The target is a truncated phytoene synthase from an unclassified Methanothermobacter.

Target sequence: MEMDITVSSYRTMADLEEYLLGSSEVVGLFMASIMGLDTDSYPHARYLGRAMQYVNFIRDIAEDVELGRLYFPLTELERFDLESLDLSEIRGREDNFRSFLRAQIDIYRDWQRRAEEGYRYIPYRYLVPIKTAADMYLWTSRIIERDPLIVYRRKVKPSRGRVVSGALLNMLRLIRPRAAVNEGSI

Starting minibinder sequence: DDDDDDDIERAVALLLAEVDVFYAINAAQNQARKAAQDGNTPKLRRAIRELIRLIREFPEIDRRLEEALS

Co-folded model of the target and the binder:
Amino acid sequence: MEMDITVSSYRTMADLEEYLLGSSEVVGLFMASIMGLDTDSYPHARYLGRAMQYVNFIRDIAEDVELGRLYFPLTELERFDLESLDLSEIRGREDNFRSFLRAQIDIYRDWQRRAEEGYRYIPYRYLVPIKTAADMYLWTSRIIERDPLIVYRRKVKPSRGRVVSGALLNMLRLIRPRAAVNEGSI
Amino acid sequence: DDDDDDDIERAVALLLAEVDVFYAINAAQNQARKAAQDGNTPKLRRAIRELIRLIREFPEIDRRLEEALS
């Protein structure tokens, strides 16, 4: 039995990535396997699982702080002169926190972009709902980027209307493109 | 075209259910992560079972959506 008082902190980004490999990335791989995707898609599926978890870390900072949990690497906090994400410290260092959280959003978006390179492997019927959900998390990141302190005030979630609109737009946008005459193919 | 057809409304509801299942998959994964960090094996097993159930449900909802759109 492992010690149940073990402090769950990650020193570097590489340490966190090792954790994400064994957790969130496995879920991405499991989904890809269930959908029967070509194994060439698996690196992208890992990035999607990783990205979805990182945006949860960003969105849920206040909840995690109350539970004594810190998922961001200590070197990322140190890079912005932060010792913790406790609201009491952040009120004295709001600009540092804004810069910190925007940097974390940039990391999330890089991973999401790598995940999106795998959308070409996903059949249309699965891609529509998957991309809709991913688009909503990207929307959440945009709201937080504009006002990083919002994570201490409320959980940023899209309205049902935004989800509906996004789903319908993706259904239309992802219908097979009209056969456009390009060089050398159709 | 103003469609009040029950089939269209049903298709939209099923598409949103697929989106909701994907959200629920992410939530179940988050619960599993927290349970693993806490060393709570019973909670971890429950979260993993829920995760597997949700992943298996996704193709079924997709099939019903295809039926509604046909």

All structures and binding effects here were computed, not measured, and however plausible, they remain predictions.

The first mutant was V19D, in the binder's first helix. The starting design had no reliable pose, so V19 had no known partners. With V19D, the binder ranked below the start in predicted binding. Its placement remained uncertain, so no contact explained the drop.

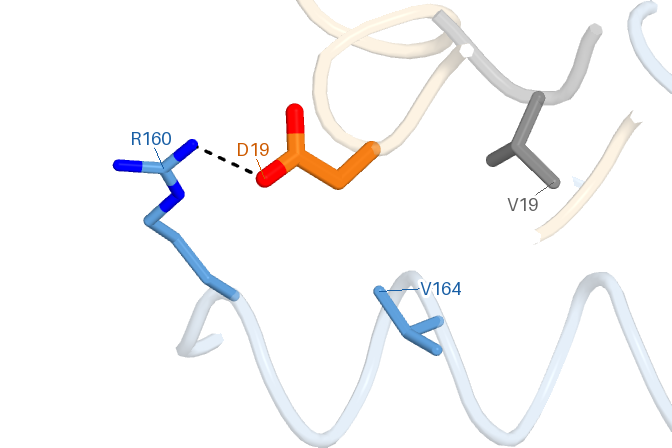
V19D near target R160 and V164, with the old binder laid onto the new pose, the old side chain gray, the new one orange and target residues blue. Throughout, dashed lines are the polar contacts of just the one model drawn; the text counts only contacts that most of the models share.

D38W replaced an acid in the same helix, again with no known partners. Once it was made, the modelled interaction stayed about as it was. The large aromatic ring did not settle the binder on the target.

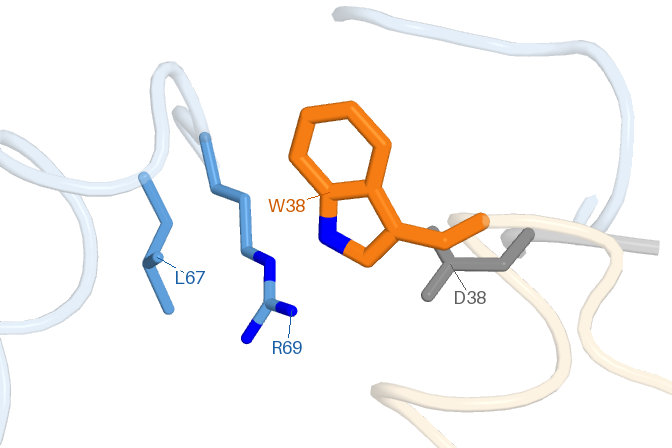
D38W with target L67 and R69.

N26S shortened a polar side chain in the first helix, whose contacts were also unknown. Versus the start, this mutant was predicted to be an equally good binder, and it too lacked a dependable pose.

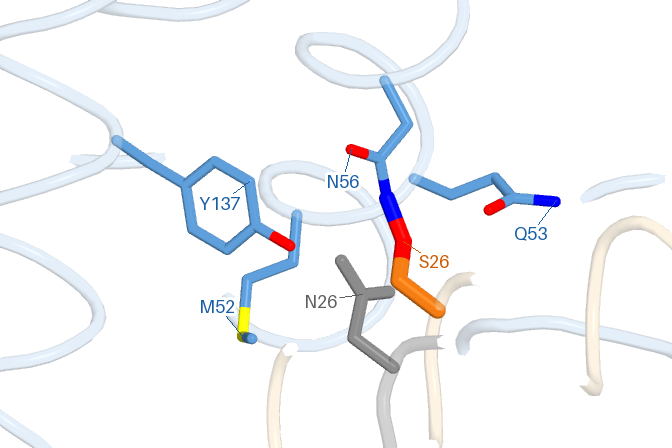
N26S with target M52, Q53, N56 and Y137.

Next came V19I, adding one carbon to the still unplaced valine. Predicted binding was essentially unaffected, and the pose stayed unresolved. Since isoleucine was tolerated and aspartate was not, the position seemed to prefer a nonpolar residue.

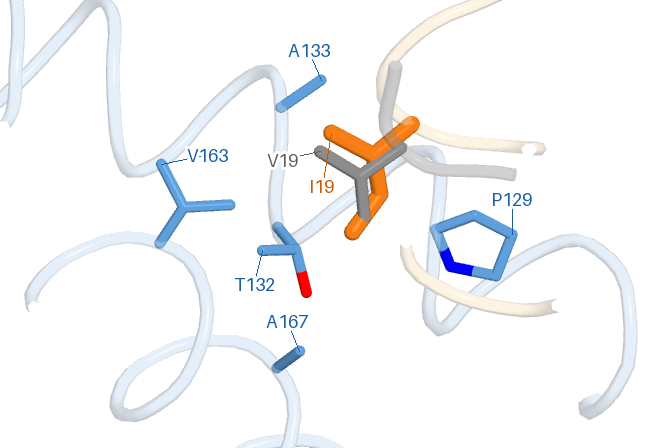
V19I with target P129, T132, A133, V163 and A167.

F22Y+Q37A changed two first-helix residues, neither with established contacts. Swapping in the pair gave a stronger predicted binder, which became the best design so far. A credible pose now emerged, with binder Y22 against target M31, I130 and A133, while A37 had no lasting partner. An aromatic ring suits that hydrophobic patch, but phenylalanine had one too, and the gain could not be assigned to either edit.

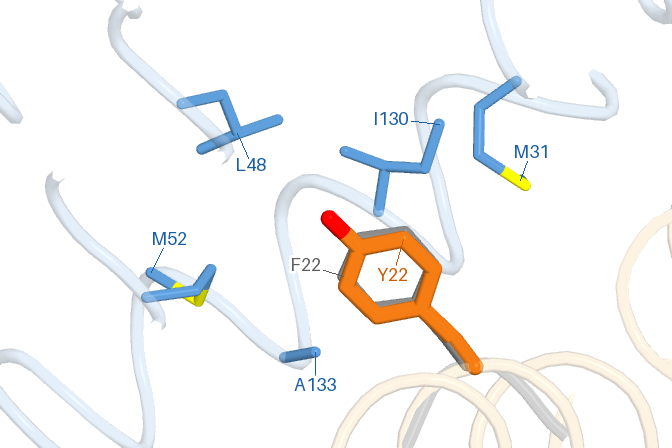
F22Y with target M31, L48, M52, I130 and A133.

D20L removed a first-helix aspartate that formed a salt bridge with target R160. With D20L, the binder ranked far above the best design so far in predicted binding, and the edit was kept. The leucine only grazed target R160 and V163, but its neighbors shifted. Binder V19 gained target V128, and binder L15 traded target P129 and A167 for Y124 and R125, while binder R33 lost a hydrogen bond to target Y71. Giving up the salt bridge may have let the helix seat better on the nonpolar surface.

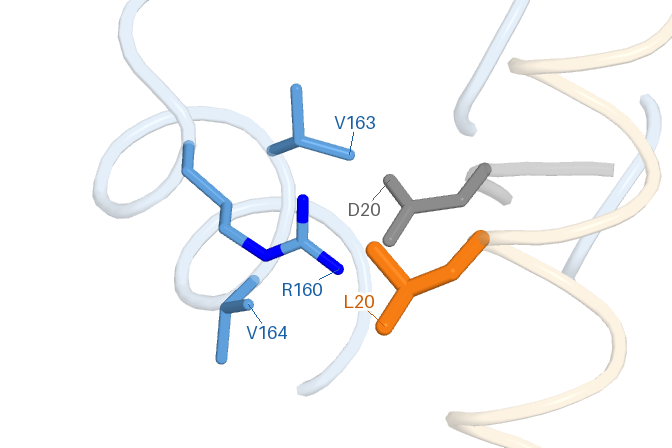
D20L with target R160, V163 and V164.

L16M+D62E altered both helices. Binder L16 had rested on target V164, while D62, in the second helix, had made a salt bridge to target R125 and both packed against and hydrogen-bonded to target Y126. Once these edits were made, the modelled interaction was severely undermined, and no reliable pose remained. Both substitutions were chemically conservative, suggesting that shape or reach mattered at one or both sites.

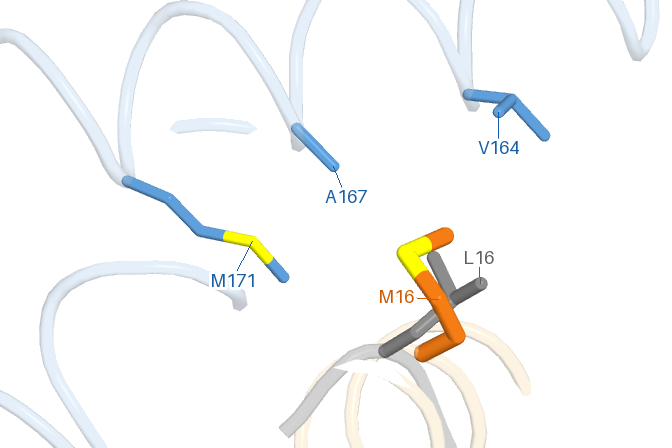
L16M with target V164, A167 and M171.

E60A trimmed a second-helix glutamate that had no regular contact with the target. Versus the best design so far, this mutant was probably the weaker binder. The alanine made no contact either. Elsewhere, binder N30 gained a hydrogen bond to target Q53, and binder L65 lost its packing on target R125. The cost was presumably indirect, perhaps a shift of the second helix.

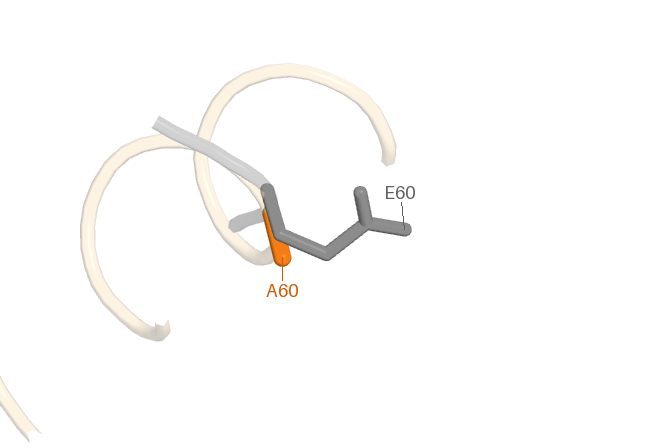
E60A, with no target residue near enough to draw.

Q29H changed a first-helix glutamine that lay against target S24 and V27. Predicted binding was enhanced, and the edit was carried forward. Histidine kept both partners and added target S23, and the bond from binder N30 to target Q53 appeared again, although binder L15 lost target Y124 and binder I55 lost target M31. A flat, polar ring plausibly fitted this partly polar surface better than a flexible amide.

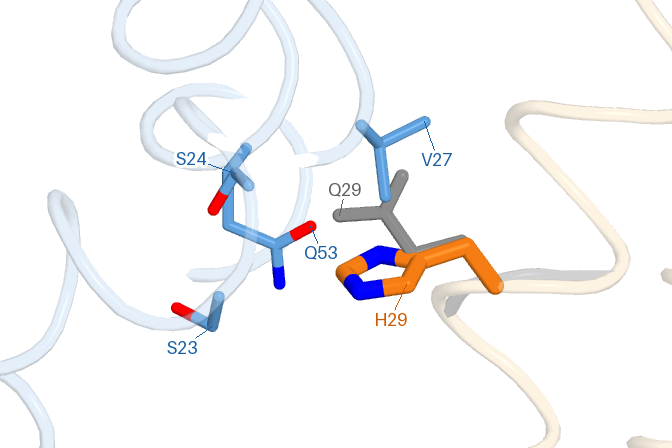
Q29H with target S23, S24, V27 and Q53.

In D38L+I55Y, binder D38 had touched target L67, and I55, in the second helix, had touched target F30. Swapping in both left predicted binding much like that of the best design so far, so neither was kept. L38 stayed on target L67, and Y55 spread across target F30, M31 and I34. Other contacts formed as well, while binder H29 lost target S24. A broader footprint did not by itself make a better design.

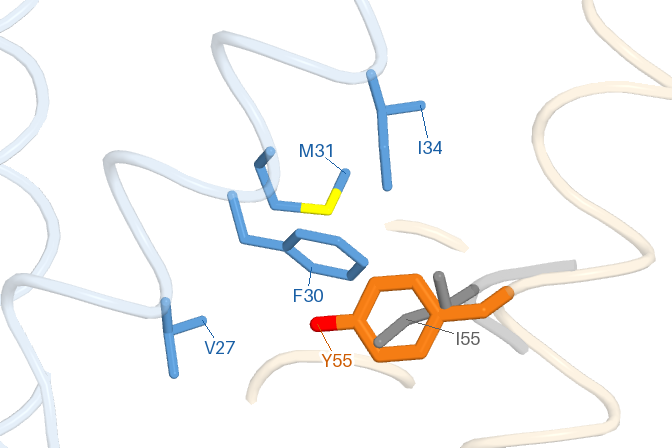
I55Y with target V27, F30, M31 and I34.

N26L+E66Q changed two residues with only glancing contacts, binder N26 with target M52 and Y137, and binder E66, in the second helix, with target R125. With this pair, the binder ranked above the best design so far in predicted binding and replaced it. L26 now packed against target M52, and Q66 against target R125. Leucine suits a methionine neighbor in a way that asparagine and serine do not, though the two edits were never separated.

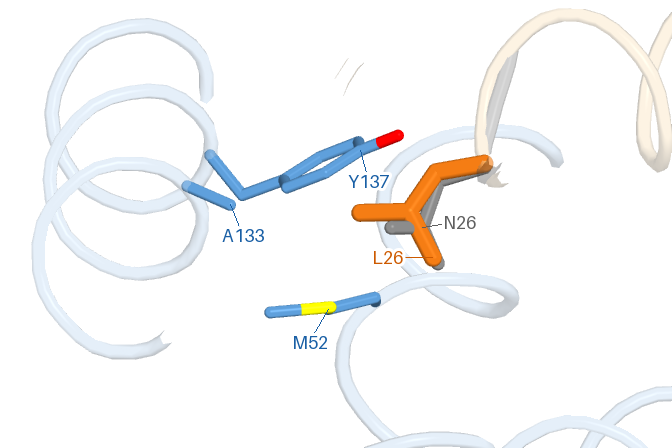
N26L with target M52, A133 and Y137.

L16W+A36V enlarged two first-helix residues. Binder L16 had sat on target V164, and A36 had brushed target M1, D4, I5 and R69. Once both were made, the predicted interaction was greatly weakened, and the binder could no longer be placed reliably. Tryptophan may have been too bulky. This was the second collapse involving L16, although each time another edit could have been responsible.

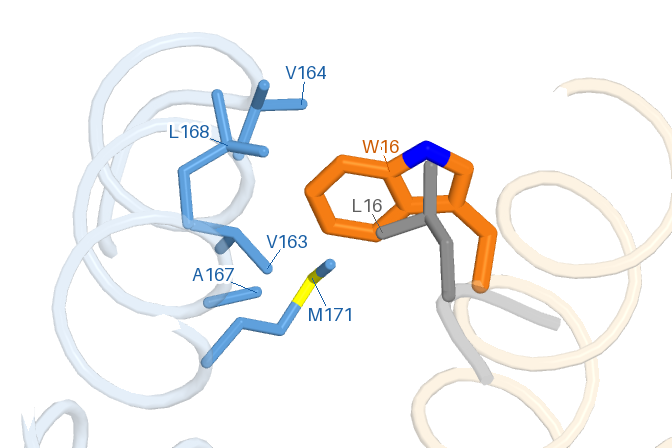
L16W with target V163, V164, A167, L168 and M171.

In E18Y+Y22R, binder E18, in the first helix, had only skimmed target R125, Y126 and P129, whereas Y22 had nestled among target M31, M35, P129, I130 and A133. Versus the best design so far, this mutant was predicted to be much the weaker binder, and it had no trustworthy pose. Burying arginine's charge among nonpolar residues was a likely cause, though E18Y may have contributed.

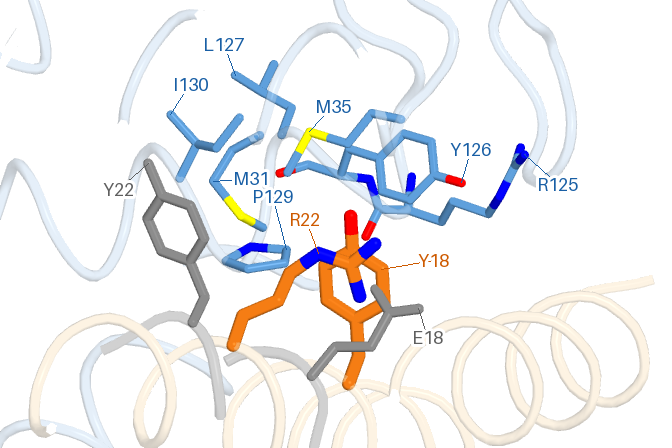
Y22R and E18Y laid onto the earlier design's pose, with target M31, M35, R125, Y126, L127, P129 and I130.

E18M+P59L changed the same loosely engaged glutamate, along with a second-helix proline that grazed target I34. Binding was predicted to improve, and both edits were kept. M18 packed against target Y126 and P129, L59 had no steady partner, and binder A37 lost a contact with target R69. Methionine can mold itself to those two rings without burying a charge, while removing proline could have steadied the helix. Either might explain the gain.

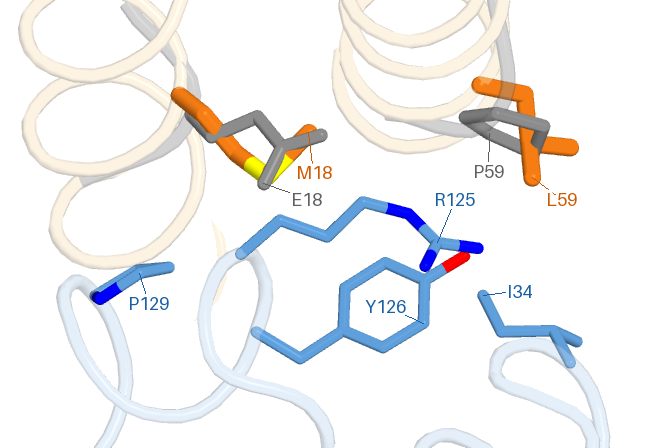
E18M and P59L with target I34, R125, Y126 and P129.

Y22K+L65V replaced the binder's tyrosine in the hydrophobic patch and a second-helix leucine that leaned on target R125. Swapping in these two produced a far weaker predicted binder. V65 still reached target R125, but K22 retained only P129 of the tyrosine's partners. Binder L15 also lost target Y124 and V128, and binder I55 lost target F30, despite new contacts from binder A37 and F58. Together with the arginine result, this suggested that the patch disfavored a positive charge, although neither edit at position 22 was made alone.

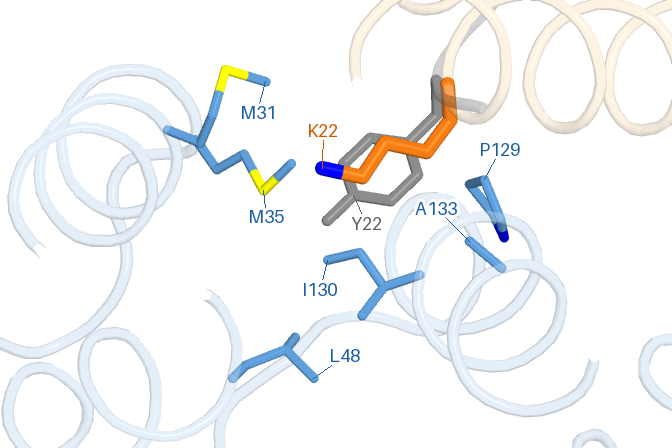
Y22K with target M31, M35, L48, P129, I130 and A133.

In N30D+T41S, binder N30, in the first helix, had hydrogen-bonded to target Q53 and packed against target N56, while T41, in the second, had no lasting contact. With these edits, the binder ranked alongside the best design so far in predicted binding, and they were not adopted. S41 stayed clear of the target. D30 kept both contacts and added a salt bridge to target R59, but it also sat near target D60, so attraction and repulsion may have cancelled.

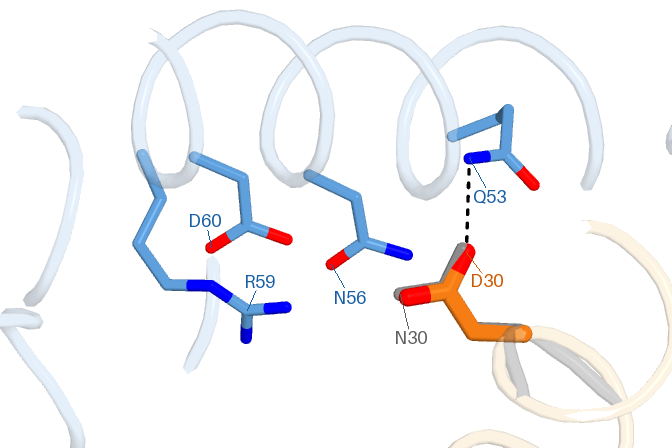
N30D with target Q53, N56, R59 and D60.

R33M replaced a first-helix arginine that hydrogen-bonded to target Y19 and Y71 and lay against target Y19, S23, Q53 and F57. Once it was made, the modelled interaction was roughly preserved, and the edit was not kept. Methionine lost the hydrogen bonds and F57 but held the remaining packing. Binder K34 meanwhile gained a salt bridge to target D64 and exchanged one positive neighbor, target R59, for another, R69. Packing may have mattered more here than hydrogen bonding, or the lysine may have compensated.

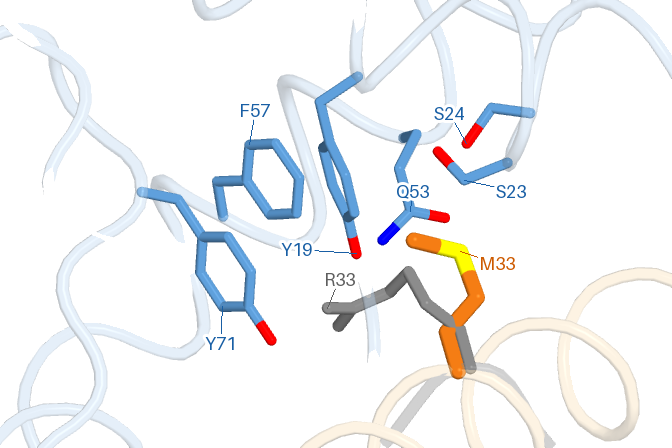
R33M with target Y19, S23, S24, Q53, F57 and Y71.

The best design overall carried D20L+F22Y+Q37A+Q29H+N26L+E66Q+E18M+P59L. It had a confidently modelled interface and was predicted to bind far better than the start.

Final sequence: DDDDDDDIERAVALLLAMVLVYYAILAAHNQARKAAADGNTPKLRRAIRELIRLIREFLEIDRRLQEALS

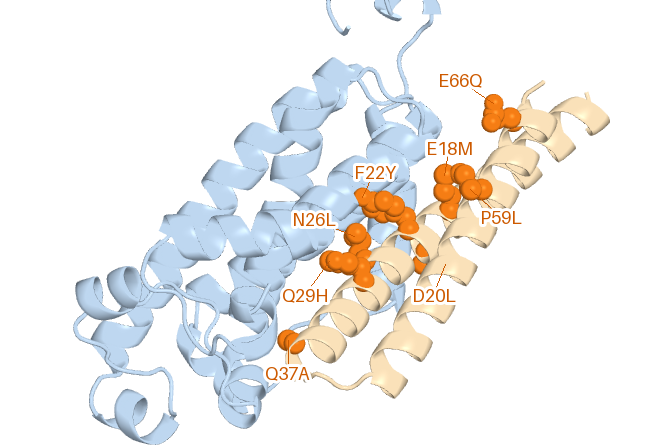
The final complex, with the target pale blue, the binder pale orange and side chains that differ from the start as orange spheres.

The predictions favor a largely nonpolar face on the binder's first helix. At its center, Y22 fills the patch formed by target M31, M35, P129, I130 and A133. Around it, binder L15, L16, M18, V19, Y23, I25 and L26 cover a surface that includes target M31, M52, Y126, V128, M136, V164 and M171. Leucine is preferred to aspartate at binder position 20, even at the price of a salt bridge.

Farther along, the favored chemistry is more polar, with binder H29 hydrogen-bonding to the backbone of target S23, asparagine or aspartate at position 30 bonding to target Q53, and a long side chain at 33 lying against target Y19. On the second helix, binder I55 and F58 add hydrophobic packing, D62 engages target R125 and Y126, and L65 and Q66 flank that arginine.

The predictions argue against aspartate at binder position 19 and alanine at 60. With less certainty, because the edits came in pairs, they also argue against a positive charge at 22 and against replacing L16 or D62.